# Mutating a nanobody against S23 ribosomal protein

The target is S23 ribosomal protein from the Parcubacteria group: MAYFHQDLTQAKWNALPKDKQILNVASELLRARNSLAHGYDDNFHNSMDRALELIDLSLNDRQQWLGGSLKELLRFREYLAGFYQARKPADDFSKLIENFLLFHPQSSLVRL

The starting nanobody, numbered sequentially rather than by an antibody scheme: QVQLQESGGGLVQAGGSLRLSCAASGRTSSIFTVGWFRKAPGKEREFVAAILWDIGSTYYADSVKGRFAFSRDNAKNTVYLQMNSLKPEDTAVYYCVAATKVSLNDEDPKVYKYWGQGTQVTVSS

Co-folded model of the target and the binder:
Amino acid sequence: MAYFHQDLTQAKWNALPKDKQILNVASELLRARNSLAHGYDDNFHNSMDRALELIDLSLNDRQQWLGGSLKELLRFREYLAGFYQARKPADDFSKLIENFLLFHPQSSLVRL
Amino acid sequence: QVQLQESGGGLVQAGGSLRLSCAASGRTSSIFTVGWFRKAPGKEREFVAAILWDIGSTYYADSVKGRFAFSRDNAKNTVYLQMNSLKPEDTAVYYCVAATKVSLNDEDPKVYKYWGQGTQVTVSS
Repeated sequence: MAYFHQDLTQAKWNALPKDKQILNVASELLRARNSLAHGYDDNFHNSMDRALELIDLSLNDRQQWLGGSLKELLRFREYLAGFYQARKPADDFSKLIENFLLFHPQSSLVRL
Repeated sequence: QVQLQESGGGLVQAGGSLRLSCAASGRTSSIFTVGWFRKAPGKEREFVAAILWDIGSTYYADSVKGRFAFSRDNAKNTVYLQMNSLKPEDTAVYYCVAATKVSLNDEDPKVYKYWGQGTQVTVSS
């Protein structure tokens, strides 16, 4: 099912708790953020592709992503896709990642 | 809590290949990222590669992209670094490392809580 994570099936993804799903997406987004220091290069687009794929797996995990959280994840995906082609400031991308981390109830990844 | 043991280092001629292994034990469910760093004499520790423990996503330093391949086997708790097209500048002690948190700069050695003992890789010209 997953193209960029060839050994990762929907079933394997759904077996991860929601908080681990969130942390794995965040890892790809943070790698994309670090690539912005070098402009929008292949590393940025590769990390964005990987992040979008994981988000799409979460959107298909309807047992863990329900109602309001599903709607918010869809909105986040739309915002994230906007950074794929646009020349937006790195500060805006960092704020996008911080907003994504609000899905994690106890996570504080900023400045650790 | 997490113990890492490297193996597979050695002496190889330029253009050759080696496969490093890293066996993890202890609280391996707490691992988020496993990586490799290397230290050559007179140089700072250098990020080589990282793998996300649960999903297998891989990331490489520019100096090794296309030559090194990082993987985790399905038997779990062991990762491999396949090192191809080796150059003398790849000569270093290679350290397996693990982090239990997502961090802003996973190329910074300070974010990795657990370190193996290191395995020597020597590439002769």

All structures and outcomes here are predictions, not measurements, and real binding may differ.

## 1. What does T58->S do?

The starting nanobody is our first reference. Its T58, in CDR2, only grazes target R50. With T58->S, predicted binding is essentially unchanged, so threonine stays. Serine grazes R50 too, while binder L104 picks up a contact with target R33. The lost methyl group seems to matter little.

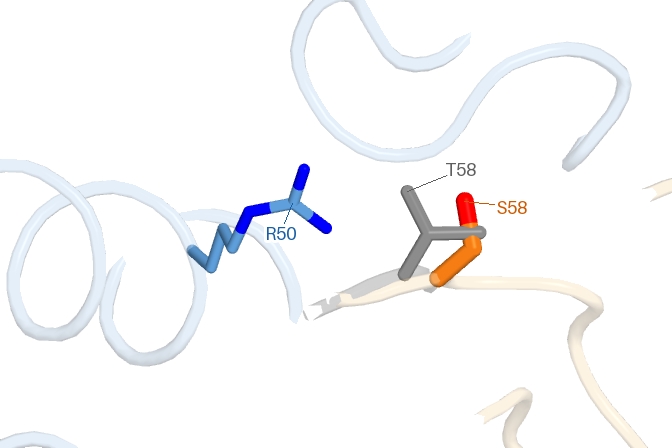
T58->S beside target R50, with the old side chain gray, the new one orange and the target blue. These views use one predicted model apiece and draw its polar contacts as dashes; the discussion ignores those that don't recur across predictions.

## 2. How does L104->M fare?

In CDR3, L104 hydrogen-bonds to target N34 through its backbone. The L104->M mutant is about level with the reference and is not kept. Methionine preserves that bond and rests against target R33 and L112, but these contacts bring no clear benefit.

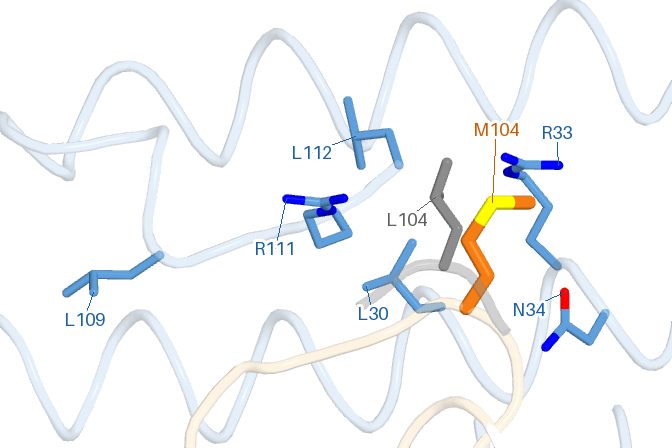
L104->M among target L30, R33, N34 and L112.

## 3. What happens with Y59->I and D106->F?

Y59 in CDR2 hydrogen-bonds to target E28 and lies against target R31, which forms a salt bridge with D106 in CDR3. When both become hydrophobic, computed binding goes down sharply, and the nanobody can no longer be placed reliably. Taking polar partners from charged target residues is a plausible cause, though neither mutation can be blamed alone.

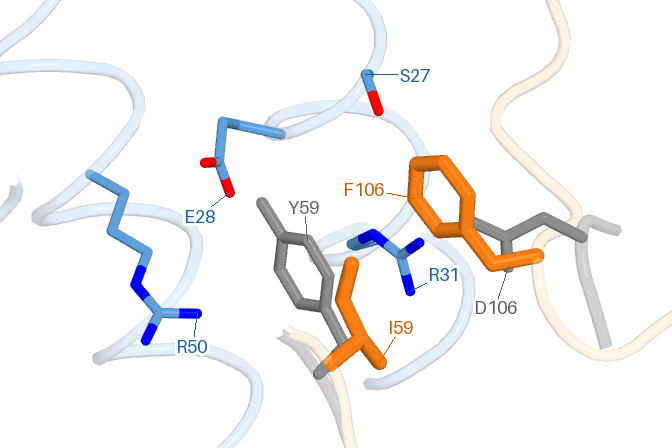
Y59->I and D106->F laid onto the reference pose, near target E28, R31 and R50.

## 4. What comes of D54->S?

D54 in CDR2 touches target L16 and makes a salt bridge with target K20. Predicted binding is greatly reduced by D54->S, and the mutant's position on the target is uncertain. Serine is polar but shorter and neutral, so it probably cannot replace a carboxylate as the lysine's partner.

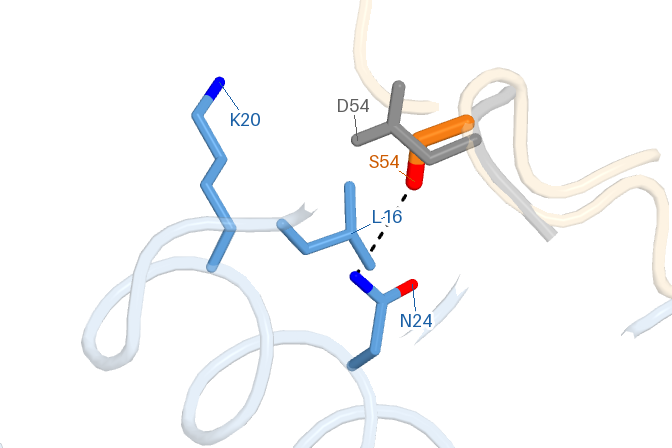
D54->S with target L16, K20 and N24.

## 5. What does L104->F change?

This mutation puts an aromatic ring on the CDR3 residue whose backbone bonds to target N34. Computed binding holds roughly steady, and the reference keeps leucine. Phenylalanine retains the bond and touches target L112. The position appears to tolerate different hydrophobic shapes.

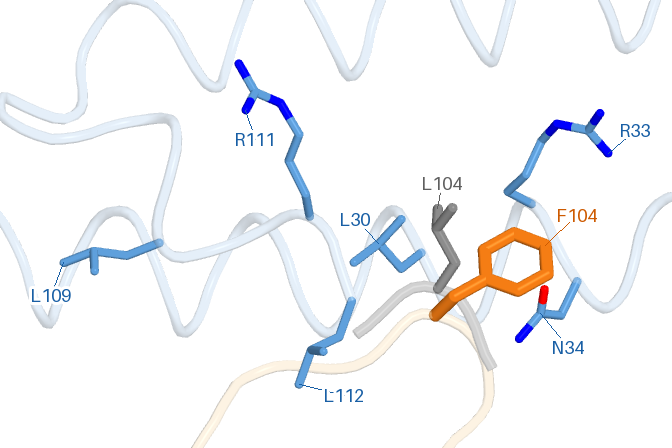
L104->F near target R33, N34, L109 and L112.

## 6. How does D54->Y compare?

Here a large aromatic side chain replaces the aspartate beside target L16 and K20. The mutant is far inferior by the score. No dependable complex emerges, so its contacts are unknown, but tyrosine, like serine, lacks the charge that likely anchors this loop to K20.

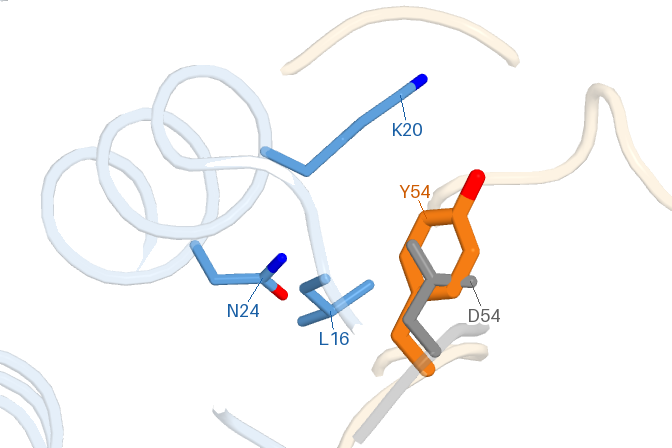
D54->Y beside target L16, K20 and N24.

## 7. What do F32->N and Y59->K do together?

F32 in CDR1 lies against target L23, N24 and S27, while binder Y59 bonds to target E28 and touches R31. With both mutations, predicted binding is improved, and this mutant becomes the reference.

N32 hydrogen-bonds to target S27, and K59 still touches target R31 but has no bond to E28. Binder L52 now meets target E28 and R31, binder D54 gains a hydrogen bond to target N24, and binder S57 loses one to target H5. Removing the two rings may let CDR2 settle closer to the helix, although this mutant cannot separate their effects.

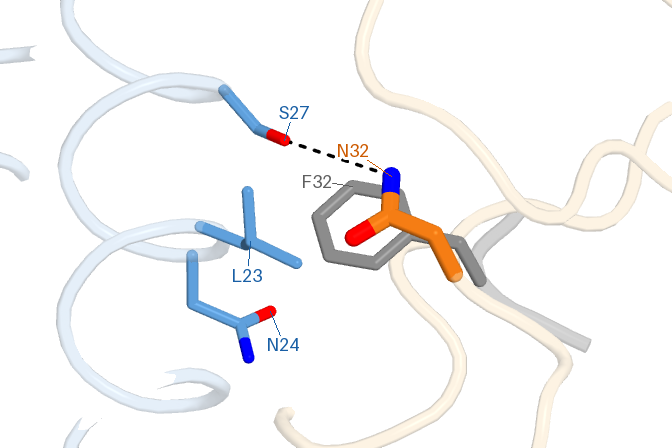
F32->N against target L23, N24 and S27.

## 8. What is the effect of I55->V?

I55 in CDR2 sits in a pocket lined by target H5, L8, W13, N24 and L54. Valine is one carbon smaller. Computed binding goes up, and V55 joins the reference.

Valine touches the same residues. Nearby, binder D54 leans on target N24, while binder S57 regains its bond to target H5, meets R50 and gives up a bond to R31. The smaller side chain may fill the pocket while letting its neighbors fit more comfortably.

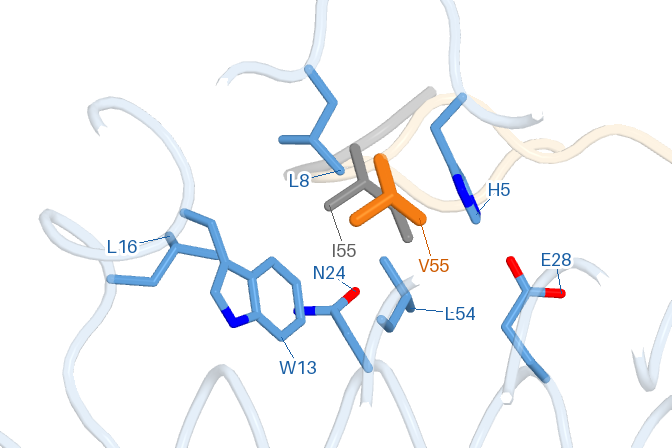
I55->V surrounded by target H5, L8, W13, N24 and L54.

## 9. Where does I31->K lead?

I31 in CDR1 uses its backbone to hydrogen-bond to target K20. I31->K is computed to be strongly unfavorable, leaving no trustworthy binding geometry. A lysine could in principle make the same backbone bond, so the trouble may be a positive charge close to K20, or the loss of isoleucine's support for the loop.

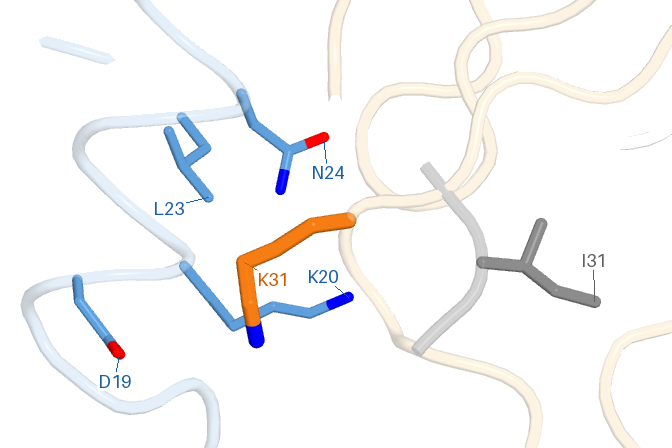
I31->K laid onto the reference pose, near target D19, K20, L23 and N24.

## 10. What about L52->W with S103->I?

L52 in CDR2 rests on target S27, E28 and R31, and S103 in CDR3 just brushes target L30. Both mutations add bulk. Predicted binding is heavily reduced, with no convincing placement of the nanobody. Tryptophan may be too large for the space against the helix, but the isoleucine could also be responsible.

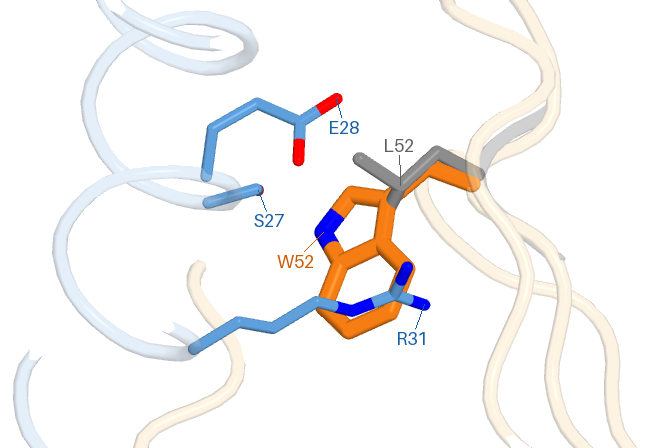
L52->W laid onto the reference pose, with target S27, E28 and R31.

## 11. How do S29->A and V55->W play out?

The backbone of S29 in CDR1 bonds to target K20, and binder V55 occupies the pocket around target L8 and W13. Computed binding drops steeply for this pair, and the modelled complex is unreliable. Since valine outperforms isoleucine at 55, overfilling the pocket is a reasonable guess, though S29->A is not tested alone.

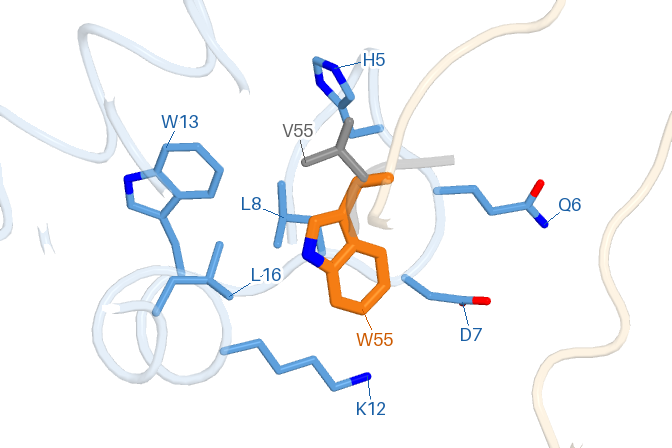
V55->W near target H5, L8, W13 and L16.

## 12. What follows from I31->L and D54->L?

Both binder residues engage target K20, I31 by its backbone and D54 by its salt bridge. D54 also touches target L16 and bonds to N24. The double mutant is far inferior by the score, and its contacts cannot be read with confidence. Losing the carboxylate could explain this, as with the earlier D54 mutants, but I31->L may contribute.

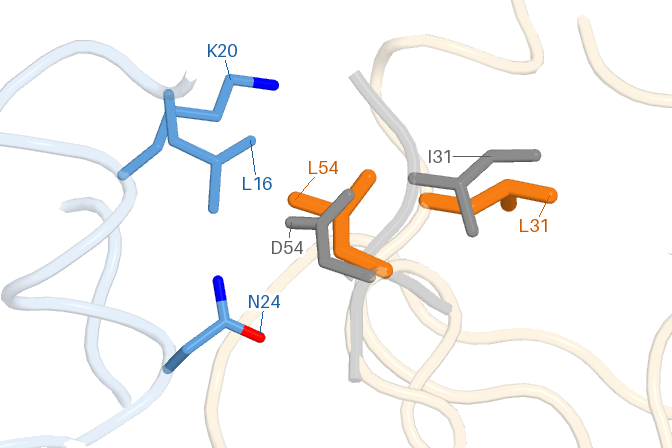
D54->L and I31->L with target L16, K20 and N24.

## 13. What happens on reverting with K59->Y?

Binder K59 lies against target R31, bringing two positive charges close together. K59->Y restores the starting tyrosine. Predicted binding is reduced, so lysine stays.

Tyrosine recovers its hydrogen bond to target E28 and still touches R31, and binder L104 gains contact with target L30. However, binder S57 loses hydrogen bonds to target R31 and R50. Flexible lysine may leave S57 better positioned, outweighing the charge repulsion.

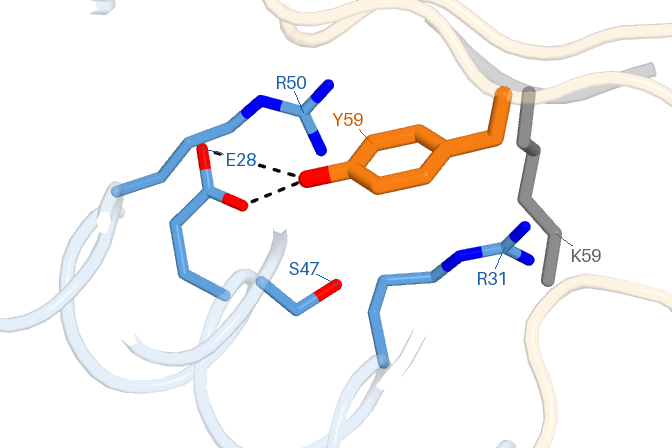
K59->Y among target E28, R31, S47 and R50.

## 14. What does pairing D54->L with L104->T do?

In the reference, D54 engages target L16, K20 and N24, while L104 rests on target R33 and L112. The combination is computed to be highly unfavorable. The nanobody adopts a different pose, with L54 against target L30 and R31, and T104 against target K12 and L16. Losing the K20 salt bridge may release the original orientation, although the two mutations' roles are entangled.

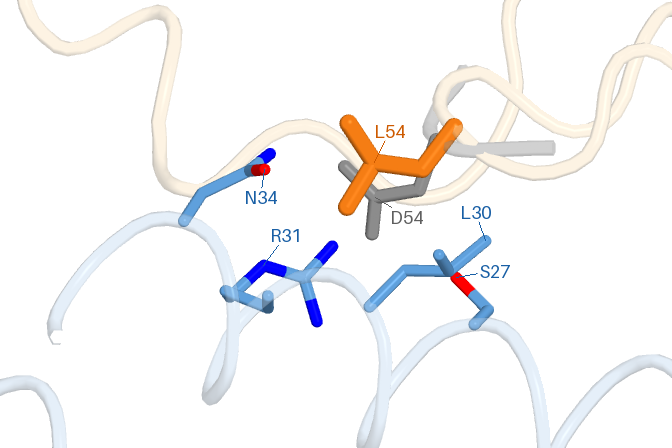
D54->L near target S27, L30, R31 and N34, with the reference binder laid onto the new pose.

## 15. How does D54->Y behave in the current reference?

D54->Y now comes alongside N32, V55 and K59, where the aspartate bonds to target N24 as well as meeting L16 and K20. Computed binding again goes down sharply.

Tyrosine keeps only the L16 contact. Binder I31 also loses its backbone bond to target K20, and binder S57 parts from target R50. Contact with a leucine apparently cannot make up for the polar network around the aspartate.

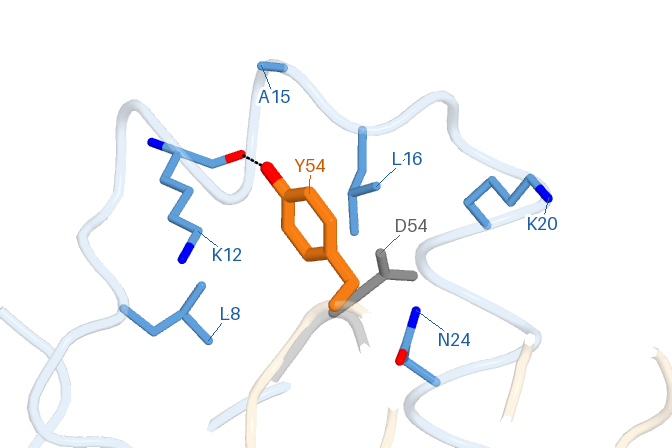
D54->Y with target L8, L16, K20 and N24.

## 16. What is the result of L104->W?

L104 touches target R33 and L112, and this mutation gives it the largest aromatic side chain. Predicted binding is improved, making this mutant the reference.

W104 reaches target L30, R33, S94, I97, E98 and L109, and its backbone bonds to N34. Binder K101 now meets target S108 and V110, while binder V102 trades packing against V110 for a backbone-to-backbone bond with S108. The broad indole probably spans a surface that leucine, methionine and phenylalanine cannot, though the latter two were tried in the starting design.

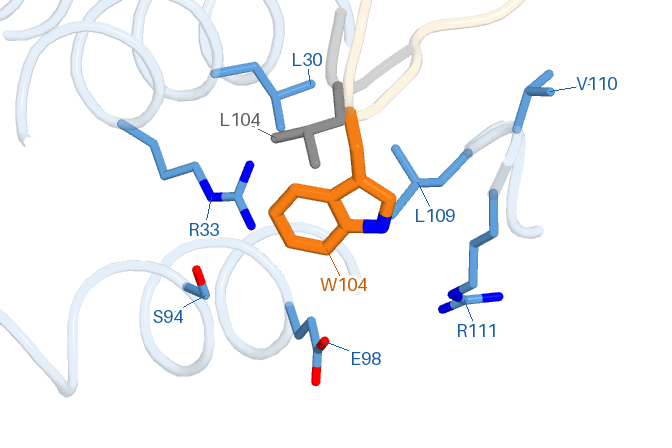
L104->W among target L30, R33, S94, E98 and L109.

## What does this target want from a binder?

The best design combines F32->N, I55->V, Y59->K and L104->W. It is far superior to the start by the score, with a confidently predicted interface.

Its sequence is: QVQLQESGGGLVQAGGSLRLSCAASGRTSSINTVGWFRKAPGKEREFVAAILWDVGSTKYADSVKGRFAFSRDNAKNTVYLQMNSLKPEDTAVYYCVAATKVSWNDEDPKVYKYWGQGTQVTVSS

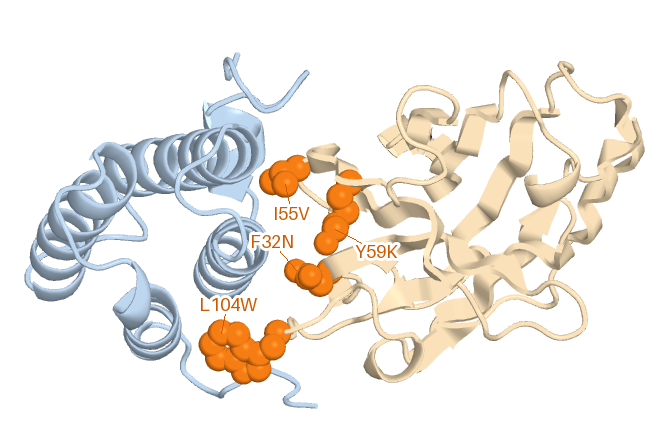
The final complex, with the target pale blue, the binder pale orange and the side chains that differ from the start as orange spheres.

The predictions most consistently favor aspartate at binder position 54, pairing with target K20 and bonding to N24, while the backbones of binder S29 and I31 also hold K20. Next door, a compact valine at 55 suits the pocket around target L8 and W13.

Along the central helix, they favor the combination of a small polar N32, facing target S27, and a flexible K59. Binder L52, S57, K59 and D106 gather around target R31, with D106 supplying the opposite charge. In CDR3, they favor tryptophan at 104, reaching across the target's helices, while binder V102 pairs its backbone with the target's C-terminal loop.

The predictions argue against neutral replacements for D54, lysine at 31 and a return to tyrosine at 59. Tryptophan at 52 or 55 and hydrophobic swaps at 59 and 106 also look risky, though that evidence comes only from double mutants. Among the positions tried, added bulk is computed to pay off only at 104.